Scientist: The target is an (S)-ureidoglycine aminohydrolase cupin domain-containing protein from Betaproteobacteria: MSASAPAASAPFLSDFRADPAPVHDNPRPDRLVQGNPDRTTWTHYSAPQGDFDCGFWACEPGAWRIAFPAGKEEFFHVISGRLRITSHAGEAREFGPGDACVIPAGFEGVFEVIEPVRKHFVVIDRNAG

The starting antibody Fv has heavy (HC) and light (LC) chains, each numbered sequentially: VH: QVQLQESGPGLVKPSETLSLTCTVSGFSINQHAWHWVRQAPGKGLEWLGVIFVDGFTFYNTPFTSRLTISVDTSKNQFSLKLSSVTAADTAVYYCARLVFSSPEHWGQGTLVTVSS VL: EIVLTQSPDFQSVTPKEKVTITCRASQSVSSFLHWYQQKPDQSPKLLIKHASKLESGIPSRFSGSGSGTDFTLTINSLEAEDAATYYCQQDFTFTRTFGQGTKLEIK

Computed backbone of the complex, before any changes:
Amino acid sequence: MSASAPAASAPFLSDFRADPAPVHDNPRPDRLVQGNPDRTTWTHYSAPQGDFDCGFWACEPGAWRIAFPAGKEEFFHVISGRLRITSHAGEAREFGPGDACVIPAGFEGVFEVIEPVRKHFVVIDRNAG
Amino acid sequence: QVQLQESGPGLVKPSETLSLTCTVSGFSINQHAWHWVRQAPGKGLEWLGVIFVDGFTFYNTPFTSRLTISVDTSKNQFSLKLSSVTAADTAVYYCARLVFSSPEHWGQGTLVTVSS
Amino acid sequence: EIVLTQSPDFQSVTPKEKVTITCRASQSVSSFLHWYQQKPDQSPKLLIKHASKLESGIPSRFSGSGSGTDFTLTINSLEAEDAATYYCQQDFTFTRTFGQGTKLEIK
């Protein structure tokens, strides 16, 4: 069975000057390490397939465990603040303004916001859709 | 007021398993990370390991083959088992909610002696 | 493994004097260095967190400084009740390590 999809409009740039509705949340309670930090996500672009999202993110001080599933990866660039990521192998890296990082698929560790963080992010999820 | 209290046998025979439980009151353990620390008589402090509420654990390297930390959120308790003990494992054992959790809390400690 | 080495191991001090205890890490721990006080038969008590932040309820005569590998705990105008063993502790990694301790006694 084959039905014609409506013609999609031509793609165009998605700059980060828009004011998308923010999404507020907190880390999962069973993963909290310190505090219960408020997080805010402004998603500026989501691919139609659901496998690519990017935008801005802000987080108050606190710490929680992260576990990226297979197929999920995140690039981020810190605009302001200080954060530390410690792997479950025990190695840590700190990130401040101007620093960039990739959290690869399968990574497990602790994400700690030491000073309130703002960052650009790109998340790819190869298993979406 | 958050309080932590260790409980368990004070005497364990060599080669057996040391087993302790920490009961947390005044706070739910369904958040934060929970630690065990020990101190041999007349010696310094030695960190043993941590458990996160989702079940992830991380142990100090010398203990990775012998140490098990577990959590029971329904009883508001977390536990330590140390297998194949020797006299070198004689110590005061503390449970704790350590730095990064403000405020920090320690149990009062319980002496466990490993002796024949 | 990050090794913390304290100096001195032991010091006999007179009340009202200034006391300085140092802690050296075998590699950088940034600001993730904390100071504890332990009196006989008591659990450790947090004094200073993140190198220099005084914990709530701790007297202002205690202060901490440093970053990276070299840290200092200072007691300005020692009180008799400050006789105790002092430990530095790092949590830059998951494996937390403590210094060997510095015992202060009153002359």

Colleague: All structures and binding changes here are computed predictions, unconfirmed by measurement.

Scientist: What does the first step, HC p.Gln31Met + p.His32Val in CDR-H1, do?

Colleague: It is predicted to diminish binding. Two polar side chains become hydrophobic, but neither this variant nor the start can be placed reliably on the target, so contacts offer no explanation.

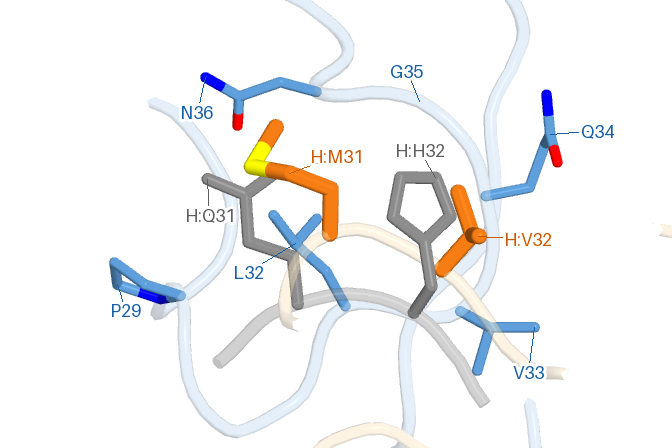
HC p.Gln31Met + p.His32Val near target Leu32, Val33 and Gln34, with old side chains gray, new ones orange and target residues blue. These views use one predicted model apiece and draw its polar contacts as dashes; a bond that most other predictions lack is treated as absent in the text.

Scientist: And HC p.Asn30Tyr, in the same loop?

Colleague: Predicted affinity falls relative to the start, which remains the best design so far. A small amide becomes a large aromatic, but the binding arrangement is still too uncertain to suggest a cause.

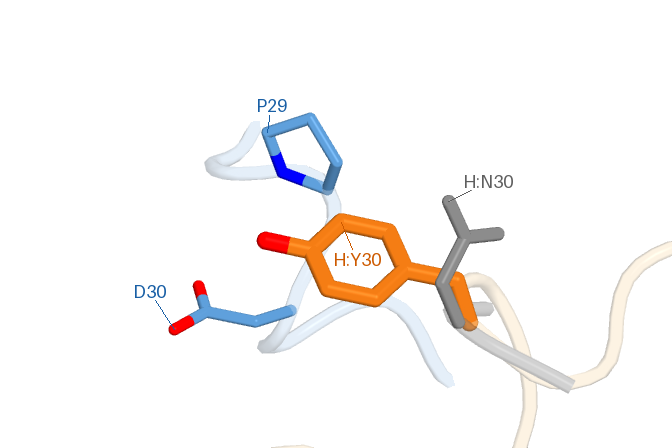
HC p.Asn30Tyr beside target Pro29 and Asp30.

Scientist: What about LC p.Thr93Asn in CDR-L3?

Colleague: This mutation is predicted to boost binding and is carried forward. The antibody now takes a credible position, with LC Asn93 hydrogen-bonding to the backbone of target Gly90. Its amide reaches farther than threonine's hydroxyl, which may help it meet that backbone.

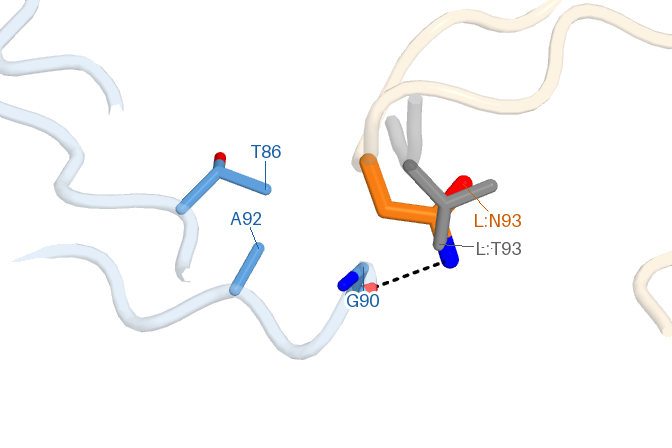
LC p.Thr93Asn with target Thr86, Gly90 and Ala92.

Scientist: On that background, how does HC p.Phe56Asn + p.Phe58His in CDR-H2 fare?

Colleague: Predicted affinity falls sharply. Beforehand, HC Phe56 rests against target Arg65 and His88, and HC Phe58 against target Ala89 and Gly90. The variant has no dependable placement. Polar replacements probably cover these surfaces poorly, though their separate effects are unresolved here.

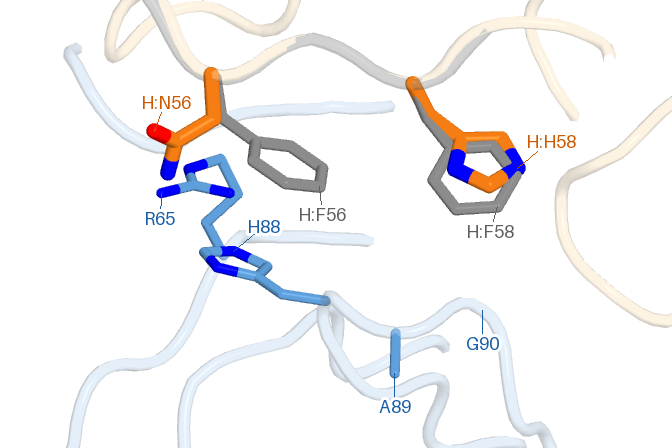
HC p.Phe56Asn + p.Phe58His overlaid on the earlier pose, with target Arg65, His88, Ala89 and Gly90.

Scientist: What happens with HC p.Phe52Tyr + p.Phe56Tyr, also in CDR-H2?

Colleague: The pair is predicted to diminish binding greatly. HC Phe52 sits against target Val33, Arg65 and Val110, sharing the arginine with HC Phe56. With tyrosines, the complex becomes uncertain. The rings survive, so an added hydroxyl may be crowded or buried without a partner at either position.

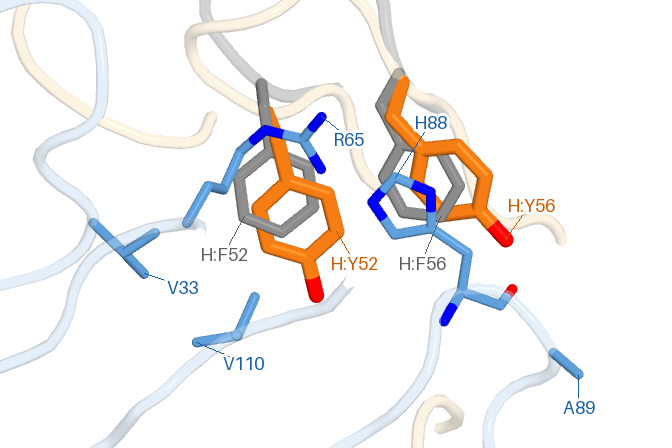
HC p.Phe52Tyr + p.Phe56Tyr overlaid on the earlier pose, with target Val33, Arg65, His88 and Val110.

Scientist: And LC p.Phe92Leu in CDR-L3?

Colleague: Predicted affinity rises, so it joins LC Asn93 in the best design so far. Leucine gives up the ring's contact with target Ala92 but keeps the hydrogen bond from its own backbone to target Arg84.

The gains lie next door. LC Asp91 forms a salt bridge with target Arg84, LC Asn93 hydrogen-bonds to the backbone of target Ala92, and LC Phe94 pairs backbone to backbone with target Gly90. A smaller side chain may let the whole loop settle more closely.

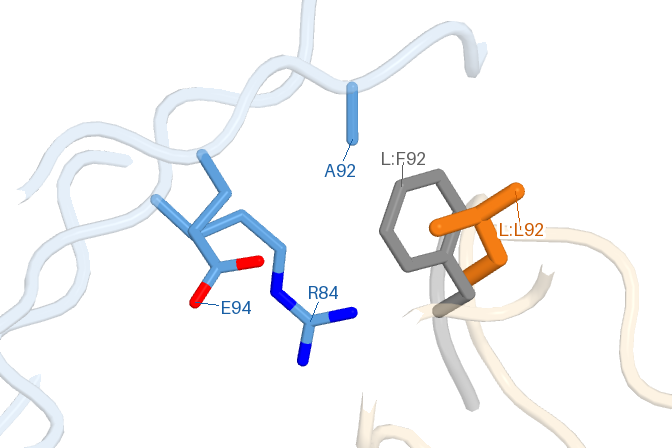
LC p.Phe92Leu with target Arg84, Ala92 and Glu94.

Scientist: What does the same exchange do in CDR-H2, as HC p.Phe52Leu?

Colleague: There, predicted affinity falls steeply. No trustworthy arrangement replaces the one in which the ring meets target Val33, Arg65 and Val110. Leucine is still hydrophobic, so this patch seems to need phenylalanine's size and flat shape as well.

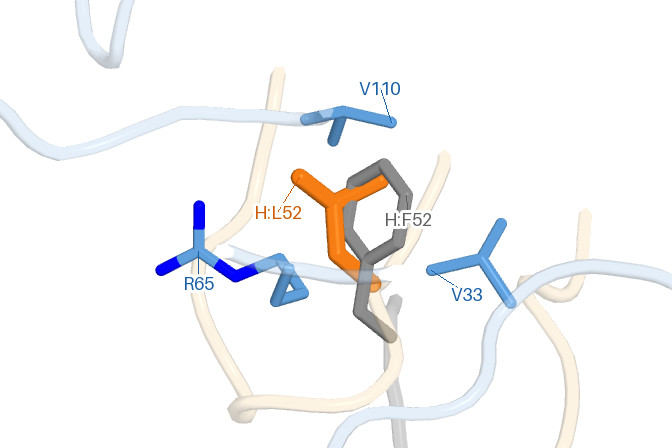
HC p.Phe52Leu overlaid on the earlier pose, with target Val33, Arg65 and Val110.

Scientist: How about HC p.Phe56Asn alone?

Colleague: It is predicted to diminish binding severely, even with HC Phe58 intact, and the antibody's position becomes unclear. An aromatic face can lie against the flat groups of target Arg65 and His88, an interaction that a short amide probably cannot reproduce.

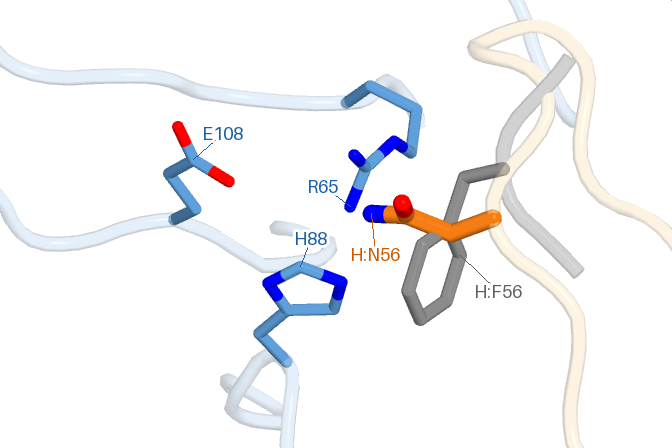
HC p.Phe56Asn overlaid on the earlier pose, with target Arg65, His88 and Glu108.

Scientist: What comes of HC p.Val53Lys + LC p.Ser30Lys, in CDR-H2 and CDR-L1?

Colleague: Predicted affinity falls a long way. HC Val53 normally touches target Asp30 and Arg31, while LC Ser30 hydrogen-bonds to target Glu94. The variant cannot be positioned with confidence. Despite the nearby acids, lysine may be too long, or be repelled by target Arg31, but neither mutation can be singled out.

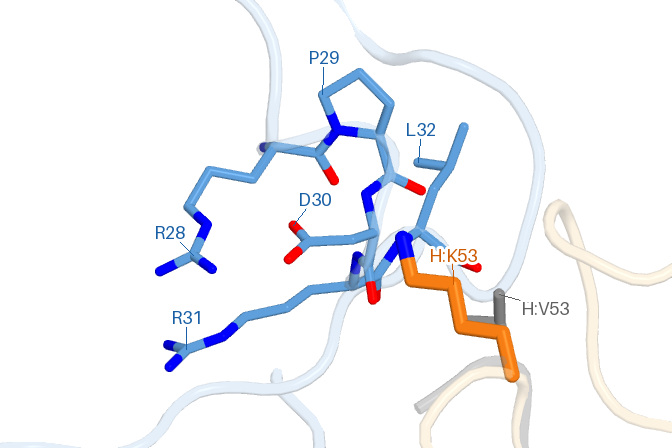
HC p.Val53Lys overlaid on the earlier pose, with target Arg28, Asp30 and Arg31.

Scientist: And HC p.Phe58Leu in CDR-H2?

Colleague: This step is predicted to diminish binding strongly, and leaves no reliable contacts to inspect. The original ring covers target Ala89 and Gly90. These loop residues offer little side chain, so a broad ring plausibly fits their shallow surface better than branched leucine.

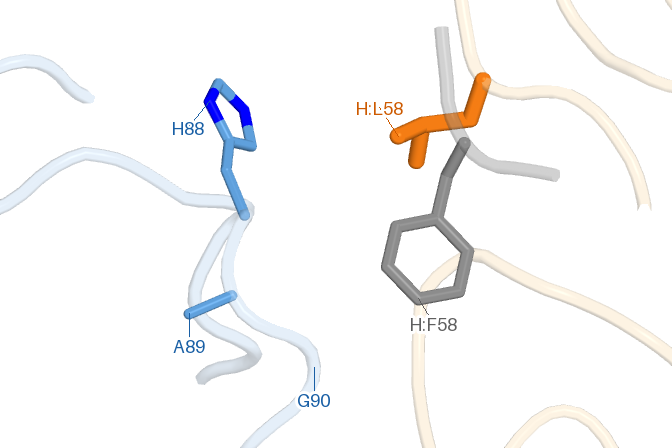
HC p.Phe58Leu with target His88, Ala89 and Gly90.

Scientist: What about HC p.Phe58Val + p.Ser102Gly, which also changes CDR-H3?

Colleague: Predicted affinity again falls sharply, with the complex poorly defined. The ring over target Ala89 and Gly90 is removed, whereas HC Ser102 only grazes target Gln34. Given the leucine result, losing the ring is the likelier cause, although glycine could also loosen CDR-H3.

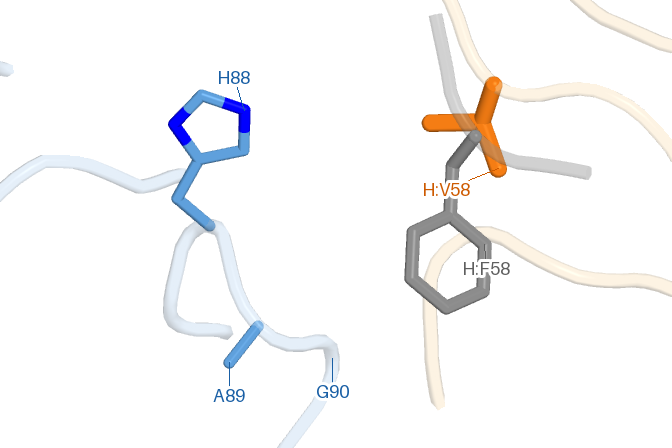
HC p.Phe58Val with target His88, Ala89 and Gly90.

Scientist: How does HC p.Asn30Ile + LC p.Ser31Arg, in CDR-H1 and CDR-L1, turn out?

Colleague: It is predicted to diminish binding. LC Ser31 hydrogen-bonds to target Arg82. Arginine there gains a salt bridge to target Glu94, but presses against Arg82, bringing like charges together. At HC position 30, a faint contact with target Pro29 extends just as faintly to Asp30 and Leu32, while HC Val53 loses its contact with target Arg31. Repulsion and lost contacts may outweigh the new bridge.

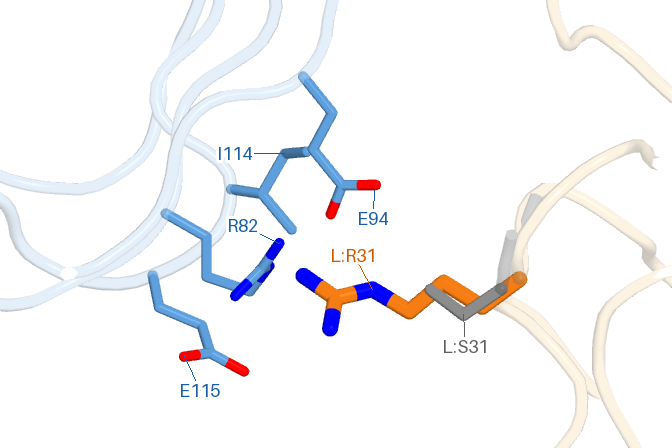
LC p.Ser31Arg with target Arg82, Glu94 and Ile114.

Scientist: And LC p.Asp91Ile in CDR-L3?

Colleague: Predicted affinity falls drastically. LC Asp91 holds target Arg84 through both a salt bridge and a hydrogen bond from its backbone. With isoleucine, no convincing complex emerges, probably because the arginine loses its charged partner.

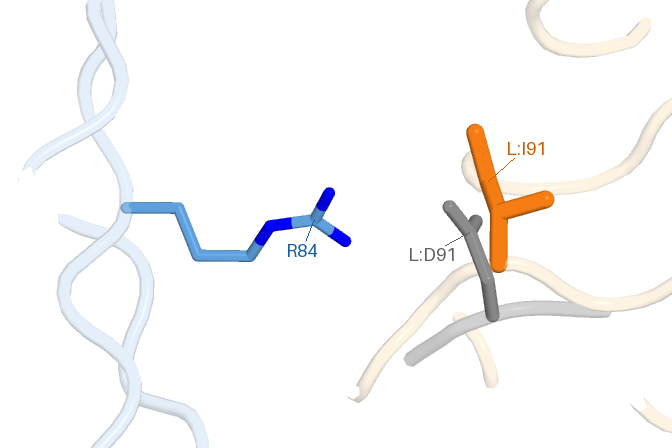
LC p.Asp91Ile with target Arg84.

Scientist: What does LC p.Phe32Val + p.Asp91Ser do?

Colleague: Together they are predicted to diminish binding greatly, leaving the placement in doubt. LC Phe32, in CDR-L1, lies across target Arg84, Glu94 and Ile114, all in strands. Valine offers less surface, and serine cannot supply the aspartate's charge for Arg84. Either loss could contribute.

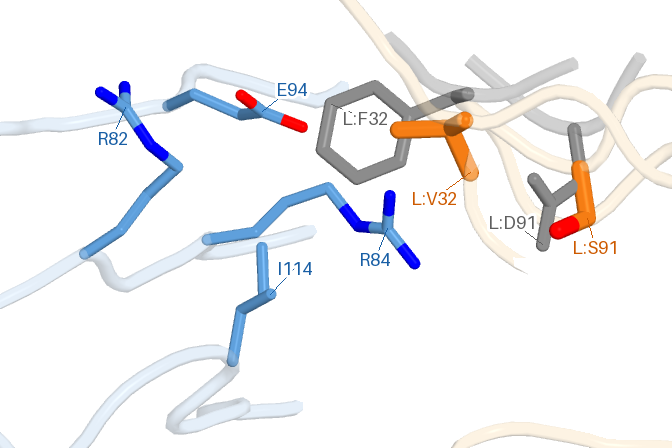
LC p.Phe32Val + p.Asp91Ser with target Arg82, Arg84, Glu94 and Ile114.

Scientist: How about HC p.Ala33Met in CDR-H1?

Colleague: Predicted affinity falls, so the best design so far still carries only LC Leu92 and Asn93 as changes. Alanine just brushes target Val33, and methionine makes fuller contact with it. The contacts do not explain the decline, though fitting a longer side chain might introduce strain.

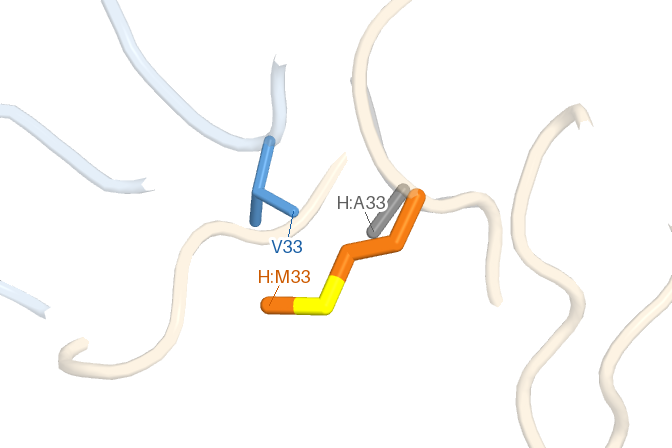
HC p.Ala33Met with target Val33.

Scientist: And HC p.His32Tyr + LC p.Leu92Val, in CDR-H1 and CDR-L3?

Colleague: This step is predicted to boost binding, and both mutations are kept. HC Tyr32 retains histidine's backbone pairing with target Leu32 and its contacts with target Val33 and Gln34. It also lies against target Leu32 and Gly35, hydrogen-bonding to the latter's backbone. LC Val92 loses the backbone hydrogen bond to target Arg84 and only skims that residue and target Ala92. Tyrosine's longer reach is a plausible explanation, but neither mutation is assessed alone.

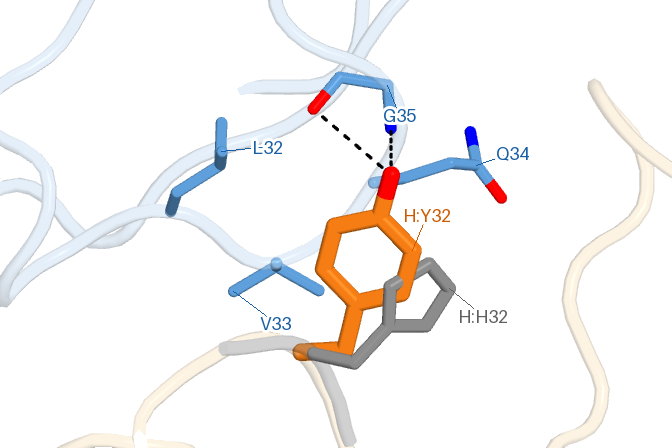
HC p.His32Tyr with target Leu32, Val33, Gln34 and Gly35.

Scientist: Which design is best overall?

Colleague: It carries HC p.His32Tyr + LC p.Phe92Val + LC p.Thr93Asn. Predicted affinity rises far above that of the start, with moderate confidence in the modelled interface. Its sequence is: VH: QVQLQESGPGLVKPSETLSLTCTVSGFSINQYAWHWVRQAPGKGLEWLGVIFVDGFTFYNTPFTSRLTISVDTSKNQFSLKLSSVTAADTAVYYCARLVFSSPEHWGQGTLVTVSS VL: EIVLTQSPDFQSVTPKEKVTITCRASQSVSSFLHWYQQKPDQSPKLLIKHASKLESGIPSRFSGSGSGTDFTLTINSLEAEDAATYYCQQDVNFTRTFGQGTKLEIK

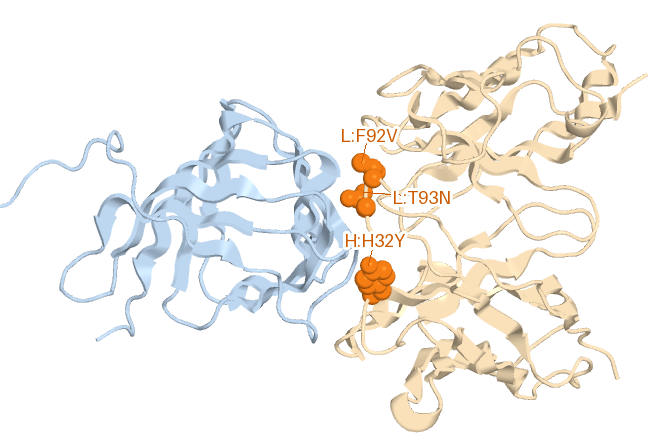
The final complex, with the target pale blue, the antibody pale orange and side chains that differ from the start as orange spheres.

Scientist: So what does this target want from a binder?

Colleague: On HC, the predictions favor phenylalanines at 52, 56 and 58, covering target Val33, Arg65, Val110 and the His88 to Gly90 loop. Beside them, HC Val53 provides compact packing and HC Asp54 forms a salt bridge with target Arg65. HC Tyr32 follows the target loop from Leu32 to Gly35, while HC Val99, Phe100 and Ser101 meet target Gln34.

On LC, they favor an acid at 91 facing target Arg84, an aliphatic residue smaller than phenylalanine at 92, and asparagine at 93 to reach the target backbone. The best design also keeps rings at LC 32 and 94, and small serines at LC 30 and 31 for target Glu94 and Arg82.

They argue against shrinking the CDR-H2 rings, removing the charge at LC 91 or placing methionine at HC 33. On the weaker evidence of paired mutations, they also disfavor adding hydroxyls at HC 52 and 56, and putting positive charges beside the target's arginines.